Side-chain swaps in a minibinder against a YbjN domain-containing protein

The target was a YbjN domain-containing protein from Corallincola.

Target sequence: MVDTLIRPDRDQIQHWLDSFSVETYLCDNCQAIHLTALQRCEGVMEARLFTDPEWVLLSCEAELKPTGLLPLLGEMGNLNATYPTTKIFVDIQDSTLPRLVVSQSLYVGAGVTLKQFEHFFTQTSEIIEQVVGECNDNGVLMPNDEEAPVEASSTNTVH

Starting binder: NLLEELKEQLASAKRFKERIMEALKAEREEDPNGESPEAKEFYAQTEKQLKAFYNARIAAIEEKIKEAQ

The two are predicted to dock like this:
Amino acid sequence: MVDTLIRPDRDQIQHWLDSFSVETYLCDNCQAIHLTALQRCEGVMEARLFTDPEWVLLSCEAELKPTGLLPLLGEMGNLNATYPTTKIFVDIQDSTLPRLVVSQSLYVGAGVTLKQFEHFFTQTSEIIEQVVGECNDNGVLMPNDEEAPVEASSTNTVH
Amino acid sequence: NLLEELKEQLASAKRFKERIMEALKAEREEDPNGESPEAKEFYAQTEKQLKAFYNARIAAIEEKIKEAQ
Repeated sequence: MVDTLIRPDRDQIQHWLDSFSVETYLCDNCQAIHLTALQRCEGVMEARLFTDPEWVLLSCEAELKPTGLLPLLGEMGNLNATYPTTKIFVDIQDSTLPRLVVSQSLYVGAGVTLKQFEHFFTQTSEIIEQVVGECNDNGVLMPNDEEAPVEASSTNTVH
Repeated sequence: NLLEELKEQLASAKRFKERIMEALKAEREEDPNGESPEAKEFYAQTEKQLKAFYNARIAAIEEKIKEAQ
């Protein structure tokens, strides 16, 4: 039942996401649930949902242009004040360019309902789209592969 | 071991500095307006600011290493 409290494992989370018609896939390397629609957003490298007995974490990563790093760091306080339920930060890694991270966790150790999970997923996804969209408008994110689907493929450019 | 961890952080910070400077050069080369006087000044100022940013991080780690010795 939708009001039943459950401590969801990864299979339950996948089942719930399927029930919302959310497209996902698993990654052999990270064992996280990849969120295909968010990963199609311009600038997003990865959007993943991680599970453990106490927490569900939805995390989005986007790679920064070198010219975008310092302006974004300067805006970080404003971003977190605007979106107070999420953590928004820059992760500086060894491998390549710094990454913008937008994440939110849901405590599940005492159980959550399907409706609570749906709200968490929907709210977090909307915040990710807003933050990434603002960052794209400001030109701070590395573009996706040129062959990636253009969101909105401009969609109605059926011509 | 704290000292070994700090030395690895230092090496990592230096690698980050190199990578972001290379990436800035690539971004400039891909900018269709990158040869304009305004763009040249913008990229020069960005380079200066990024060097200062990473040099400050490197210096902070170097000070922690000095304190750990």

All structures and binding outcomes here are a model's predictions, and none was measured.

The first step changed the binder's Phe16 to Trp and Phe53 to Gln, and predicted binding was far weaker. Phe16, on the binder's first helix, had rested against the target loop at Ile92, Gln93 and Asp94, while Phe53, on the second, had covered the target's helical Leu70 and Leu73. The variant could not be placed reliably. A polar amide was probably a poor partner for those leucines, though the bulky indole may also have interfered.

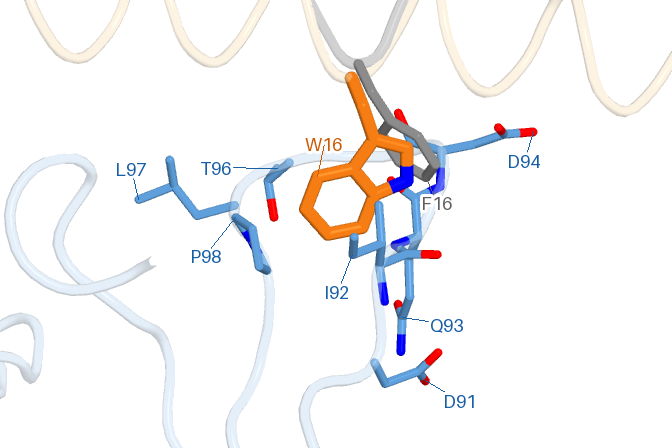
Phe16 to Trp, overlaid on the earlier pose, with the old side chain gray, the new one orange and target residues including Ile92, Gln93 and Asp94 blue. In every panel, a dashed line is a polar contact in that particular model; some don't hold up in repeat predictions, and the text doesn't count them.

Step two, again from the starting binder, took Ala23 to Val, Phe53 to Arg and Tyr54 to Phe. It was far inferior by the score. Val23 still met the target's Pro66 and Leu97, and Phe54 its Leu69, but Arg53 only grazed the two leucines, and the binder's Phe16 lost target Gln93. Putting a charge in place of a ring on a hydrophobic patch seemed the likeliest cost.

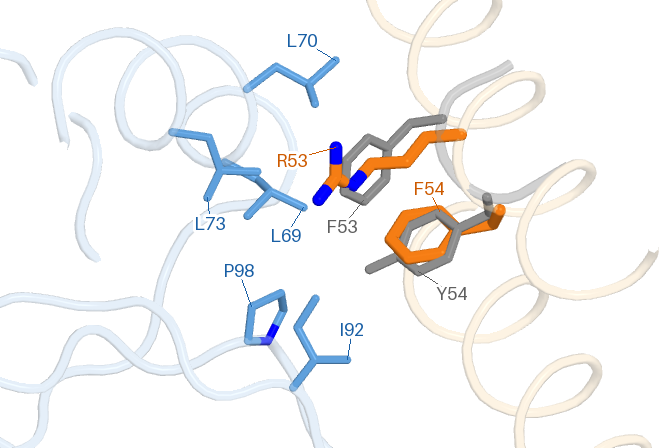
Phe53 to Arg and Tyr54 to Phe beside the target's Leu69, Leu70 and Leu73.

In step three, the binder's Arg19 went to Gln and Glu27 to Phe, and the modelled interaction got much weaker. Arg19 had hydrogen bonded to the target backbone at Asp94 and Ser95. Glu27 had lain against target Lys65 and Thr67, bonding to both the backbone and side chain of the threonine. No dependable pose emerged, but a phenyl ring could not have supplied those bonds.

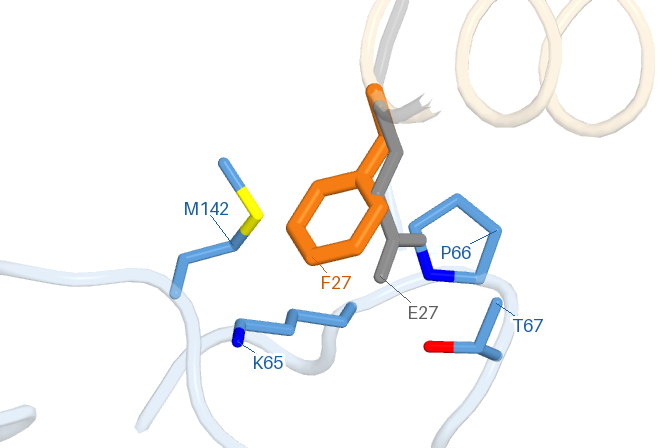
Glu27 to Phe, overlaid on the earlier pose near the target's Lys65, Pro66 and Thr67.

Step four swapped the binder's Arg19 to Ile and Arg28 to Gln, and predicted binding was stronger. Ile19 gave up the backbone hydrogen bonds and leaned on target Thr96, while position 28 had no lasting contact before or after. The binder's Phe16, Ile20 and Arg57 picked up the target's Ser95, Leu97 and Ile92, respectively. In exchange, target Asp94 lost its salt bridge to binder Arg15 and its contact with Phe16, and binder Tyr54 eased off target Leu69. A shorter hydrophobic side chain may have let the helix settle better against the loop. Both swaps were carried forward.

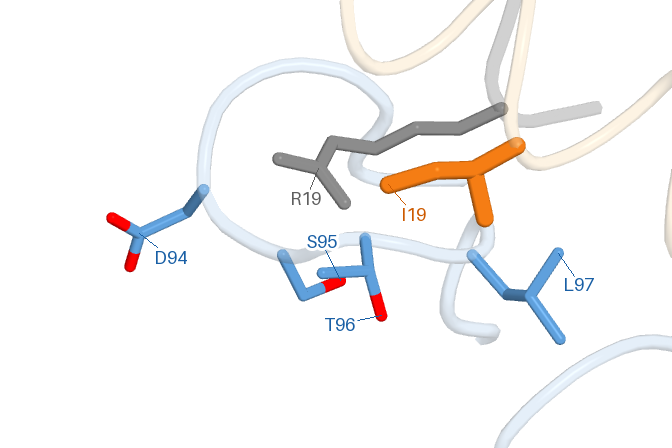
Arg19 to Ile beside the target's Asp94, Ser95, Thr96 and Leu97.

On that new binder, step five made Phe16 to Tyr, Tyr43 to Phe and Phe53 to Asn, a combination computed to be highly unfavorable. Tyr16 hydrogen bonded to the target's Ile92 backbone and to Asp94, the salt bridge returned, and Phe43 stayed on target Thr67. Asn53, however, abandoned the target's Leu69, Leu70, Leu73 and Ile92, and the binder's Ile19, Ile20 and Arg57 lost their recently gained contacts. The added polar bonds apparently could not pay for so much lost packing.

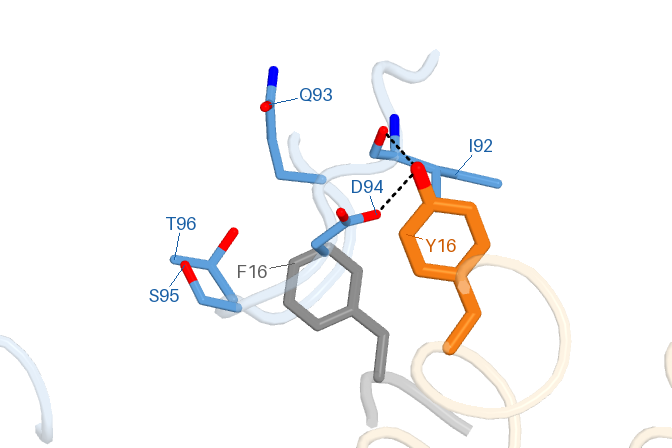
Phe16 to Tyr beside the target's Ile92, Gln93 and Asp94.

Step six changed the binder's Ala23 to Tyr, Glu27 to Val and Tyr54 to Ser. Predicted binding was far weaker than for the best design so far, and the placement was uncertain. Ala23 had sat against target Pro66, where a tyrosine may not fit, and valine could not reproduce the glutamate's bonds to target Thr67. Tyr54 had been only lightly engaged.

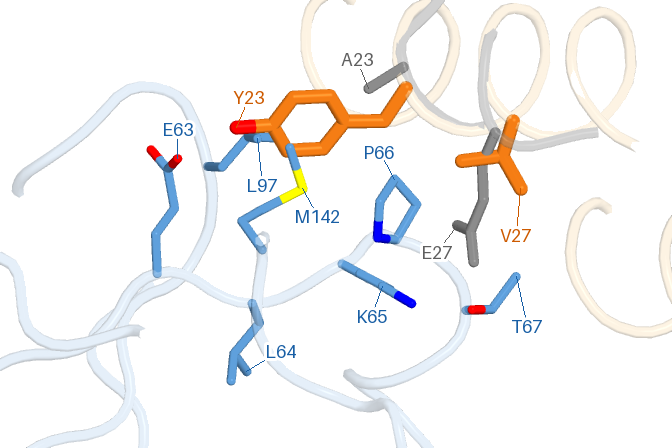
Ala23 to Tyr and Glu27 to Val, overlaid on the earlier pose by the target's Lys65, Pro66, Thr67 and Leu97.

With Phe16 to His, Ala23 to Phe and Leu50 to Gly, the binder of step seven was far inferior by the score. Phe16 had lined the target loop, Ala23 had touched target Pro66, and Leu50 had spanned that proline and target Leu70. Without a trustworthy pose the cause stayed open, though glycine removes a hydrophobic side chain and tends to loosen a helix.

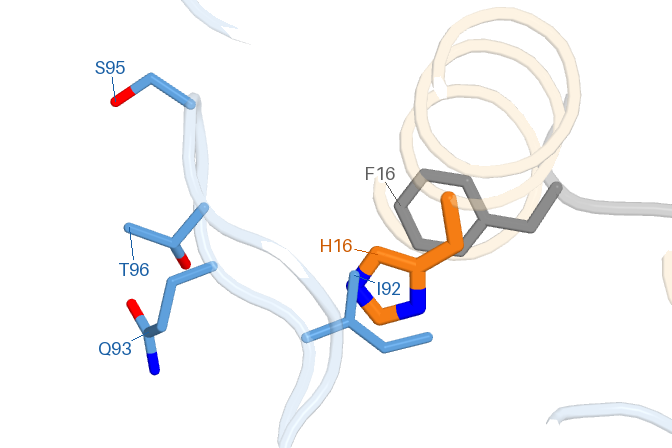
Phe16 to His near the target's Gln93, Ser95 and Thr96.

Step eight took the binder's Phe16 to Tyr, Ile19 to Met and Ala23 to Gly, and the modelled interaction weakened greatly. Tyr16 bonded to the backbone of target Thr96, and Met19 reached target Ser95 as well as Thr96, so the loop remained covered. But Gly23 scarcely reached target Pro66, and the binder's Ile20 came off it too. Even the alanine's small methyl group may therefore have helped seat the helix on the proline.

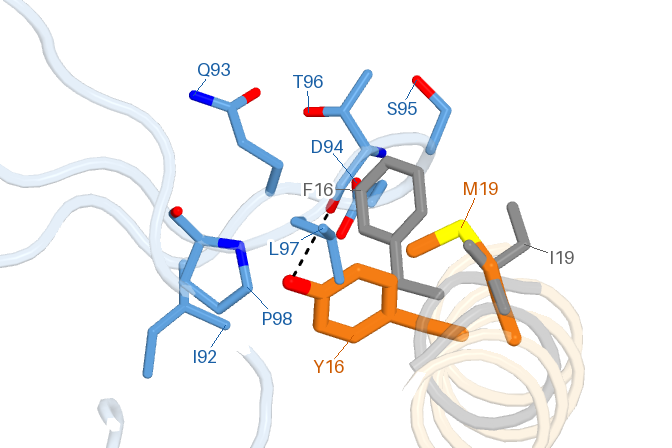
Phe16 to Tyr and Ile19 to Met along the target's Ile92 through Pro98.

In step nine the binder swaps were Ile20 to Met, Leu24 to Met and Arg57 to Lys, and predicted binding was weaker. Both methionines kept target Pro66, with Met20 trading target Leu97 for Leu69. Lys57 did not hold target Ile92 as the arginine had, and the binder's Phe16 and Ile19 slipped off target Thr96. These conservative changes seemed enough to disturb the fit along the loop.

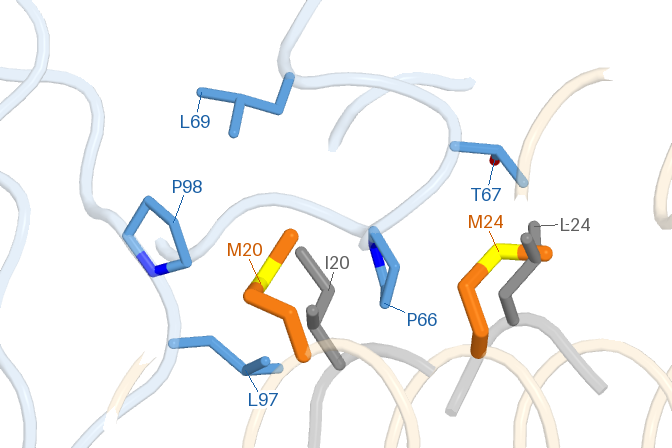
Ile20 to Met and Leu24 to Met around the target's Pro66, Leu69, Leu97 and Pro98.

Step ten paired Glu27 to Met with Leu50 to Trp in the binder and was computed to be strongly unfavorable. The model found no convincing arrangement. Methionine lacked the carboxylate that had engaged target Thr67, and tryptophan may have been too large for the leucine's place against target Pro66 and Leu70.

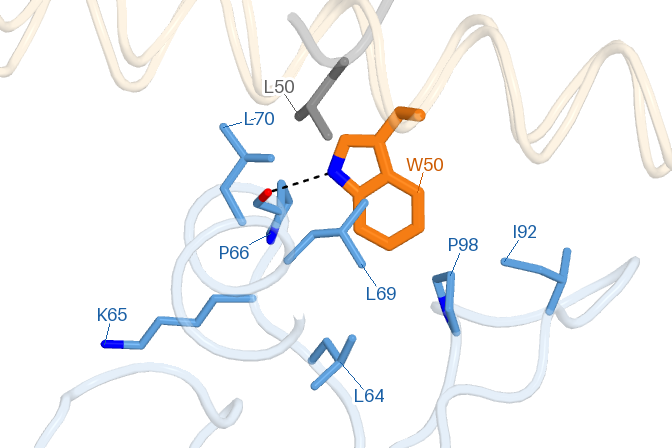
Leu50 to Trp near the target's Pro66, Leu69 and Leu70.

Step eleven changed the binder's Ala23 to Tyr and Glu27 to Asn. Predicted binding was much weaker, again without a reliable pose. Asparagine can hydrogen bond, but it is shorter than glutamate and uncharged, so it may have served target Thr67 poorly. Crowding of target Pro66 by the tyrosine was equally plausible.

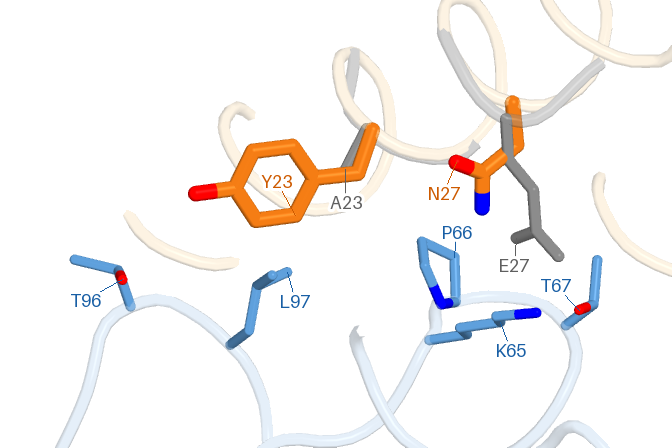
Glu27 to Asn and Ala23 to Tyr, overlaid on the earlier pose by the target's Pro66, Thr67 and Leu97.

In step twelve, the binder's Phe16 went to Ala, Glu22 to Asn and Glu63 to Ala, and the modelled interaction got stronger. Where the ring had covered the target's Gln93, Ser95 and Thr96, Ala16 merely brushed the loop. The binder's Ser12 and Arg15 now pressed on target Asp94, with Arg15 restoring the salt bridge, although Ile19 left target Thr96. Removing the ring may have let the aspartate approach. Positions 22 and 63 made no persistent contacts, but shedding two negative charges could also have helped against an acidic target. All three swaps were kept in the best design so far.

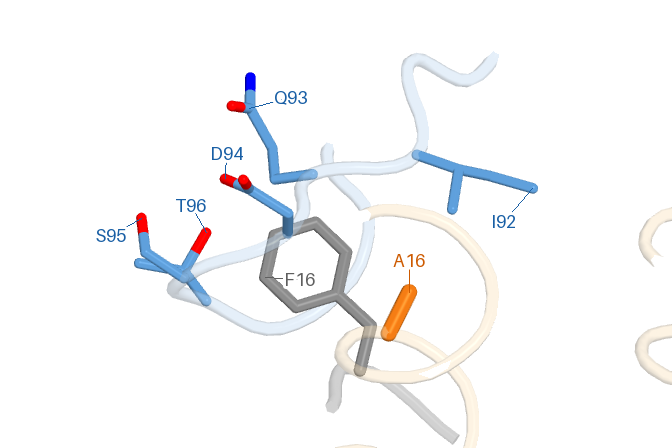
Phe16 to Ala beside the target's Ile92, Gln93 and Asp94.

Step thirteen took that binder's Ala16 to Asn and Gln49 to Gly, leaving predicted binding about the same. Asn16 hydrogen bonded to the target backbone at Gln93, Ser95 and Thr96, while position 49 stayed at the fringe of target Leu70. The binder's Tyr54 lost target Leu69 and Ile92, though Leu50 picked up the former. The new bonds may only have repaid the cost of displacing water, and neither swap was retained.

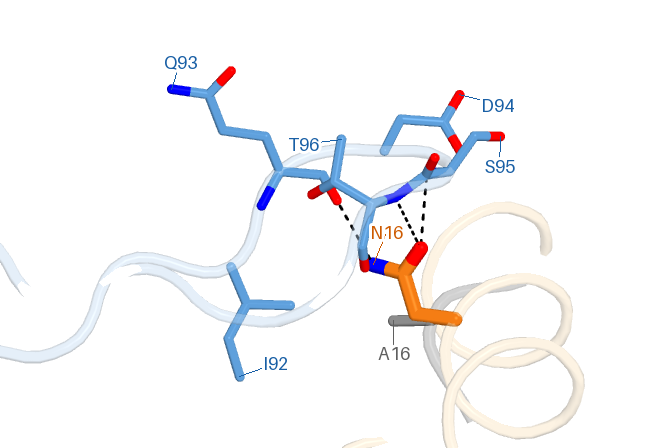
Ala16 to Asn beside the target's Gln93, Asp94, Ser95 and Thr96.

Step fourteen, Ala16 to Gln and Ile19 to Arg in the binder, was roughly level by the score. Gln16 lay along the target's Ile92, Gln93 and Asp94. Arg19 kept the isoleucine's contacts with target Ser95 and Leu97, adding Thr96 and a bond to the Asp94 backbone, while binder Tyr54 lost target Ile92. Arginine thus seemed acceptable in this setting, but the pair was not carried forward.

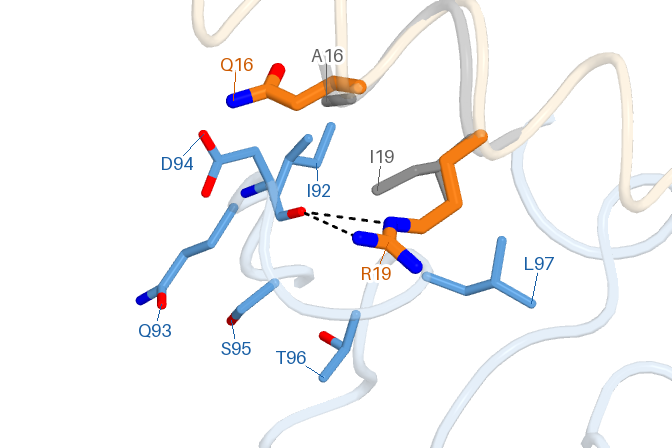
Ile19 to Arg and Ala16 to Gln along the target's Ile92 through Leu97.

Step fifteen changed the binder's Ala16 to Pro, Ile20 to Gln and Glu27 to Phe, and the modelled interaction got far weaker. The complex was poorly defined, and each swap offered a possible reason. Proline disrupts helices, glutamine brought polarity to the isoleucine's place among target Pro66, Leu97 and Pro98, and phenylalanine could not bond to target Thr67.

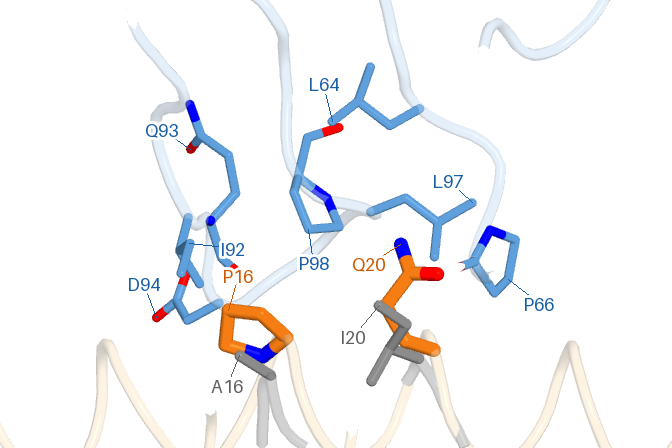
Ile20 to Gln and Ala16 to Pro, overlaid on the earlier pose near the target's Pro66, Asp94, Leu97 and Pro98.

The binder of step sixteen, with Ile20 to Phe and Ala23 to Leu, was far inferior by the score. Phe20 reached the target's Lys65 and Leu69 but left Leu97, while Leu23 kept the alanine's partners. Binder Arg57 gained a bond to the backbone of target Ile92, yet Arg15 lost its salt bridge and Ile19 lost target Ser95. The extra bulk may have levered the first helix away from the loop.

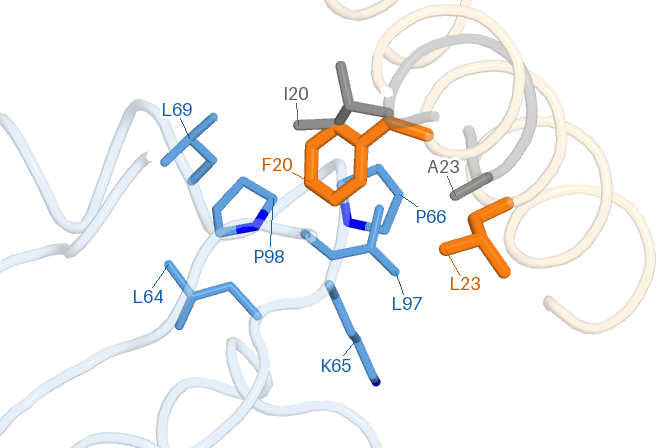
Ile20 to Phe and Ala23 to Leu among the target's Lys65, Pro66, Leu69 and Leu97.

Step seventeen swapped the binder's Ile19 to Leu and Ile20 to Glu and was computed to be very unfavorable. No credible pose resulted. Leucine was a mild change beside target Ser95 and Leu97, so the likelier problem was a carboxylate in the nonpolar site formed by target Pro66, Leu97 and Pro98.

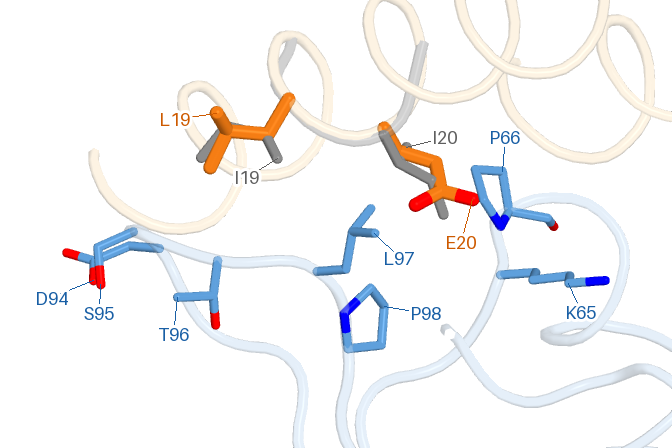
Ile20 to Glu and Ile19 to Leu, overlaid on the earlier pose by the target's Pro66, Ser95, Leu97 and Pro98.

In step eighteen, the binder's Ile20 went to Val and Leu24 to Tyr, and predicted binding was weaker. Val20 kept target Pro98 but lost Pro66 and Leu97, and binder Tyr54 lost target Ile92. Tyr24 stayed on target Pro66 and added Thr67, which apparently did not make up for the underfilled site at position 20.

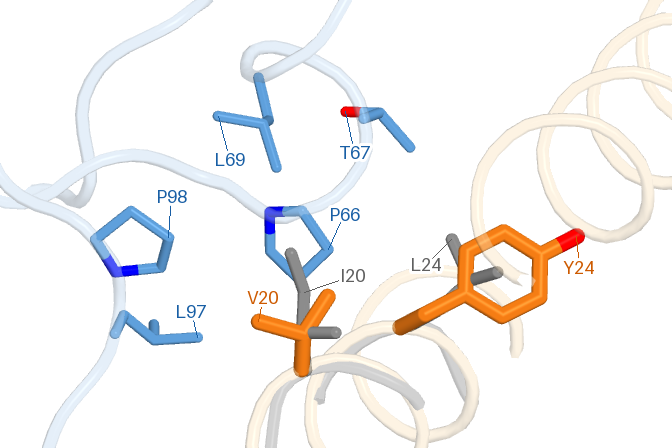
Ile20 to Val and Leu24 to Tyr around the target's Pro66, Thr67, Leu97 and Pro98.

The best design overall came from step twelve and carried Phe16 to Ala, Arg19 to Ile, Glu22 to Asn, Arg28 to Gln and Glu63 to Ala. Its predicted binding was far stronger than that of the starting binder, and its interface was modelled with confidence.

Final binder: NLLEELKEQLASAKRAKEIIMNALKAEQEEDPNGESPEAKEFYAQTEKQLKAFYNARIAAIEAKIKEAQ

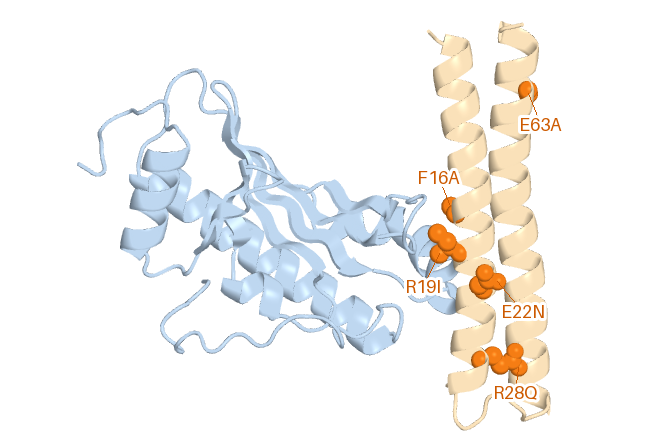
The whole final complex, with the target pale blue, the binder pale orange and the side chains that differ from the start as orange spheres.

Since swaps always came in groups, the preferences at single positions remained inferences. The predictions favored a binder with a close hydrophobic fit around the target's Pro66, Leu97 and Pro98, provided by a medium-sized branched Ile20, a small Ala23 and the neighboring Leu24. They also favored Glu27 for hydrogen bonding to target Thr67, and Leu50 and an aromatic Phe53 over the target's helical leucines, with the binder's Tyr54 and Arg57 reaching target Ile92.

Along the target loop the predictions were more tolerant. They favored a binder combining Ala16, Ile19 and a salt bridge from Arg15 to target Asp94, although variants with an amide at 16, one also carrying Arg19, did about as well. The binder changes to avoid were those that recurred in designs with weaker predicted binding: replacing Glu27, making position 20 or 53 polar or charged, and enlarging or shrinking the side chains at 20, 23 or 50.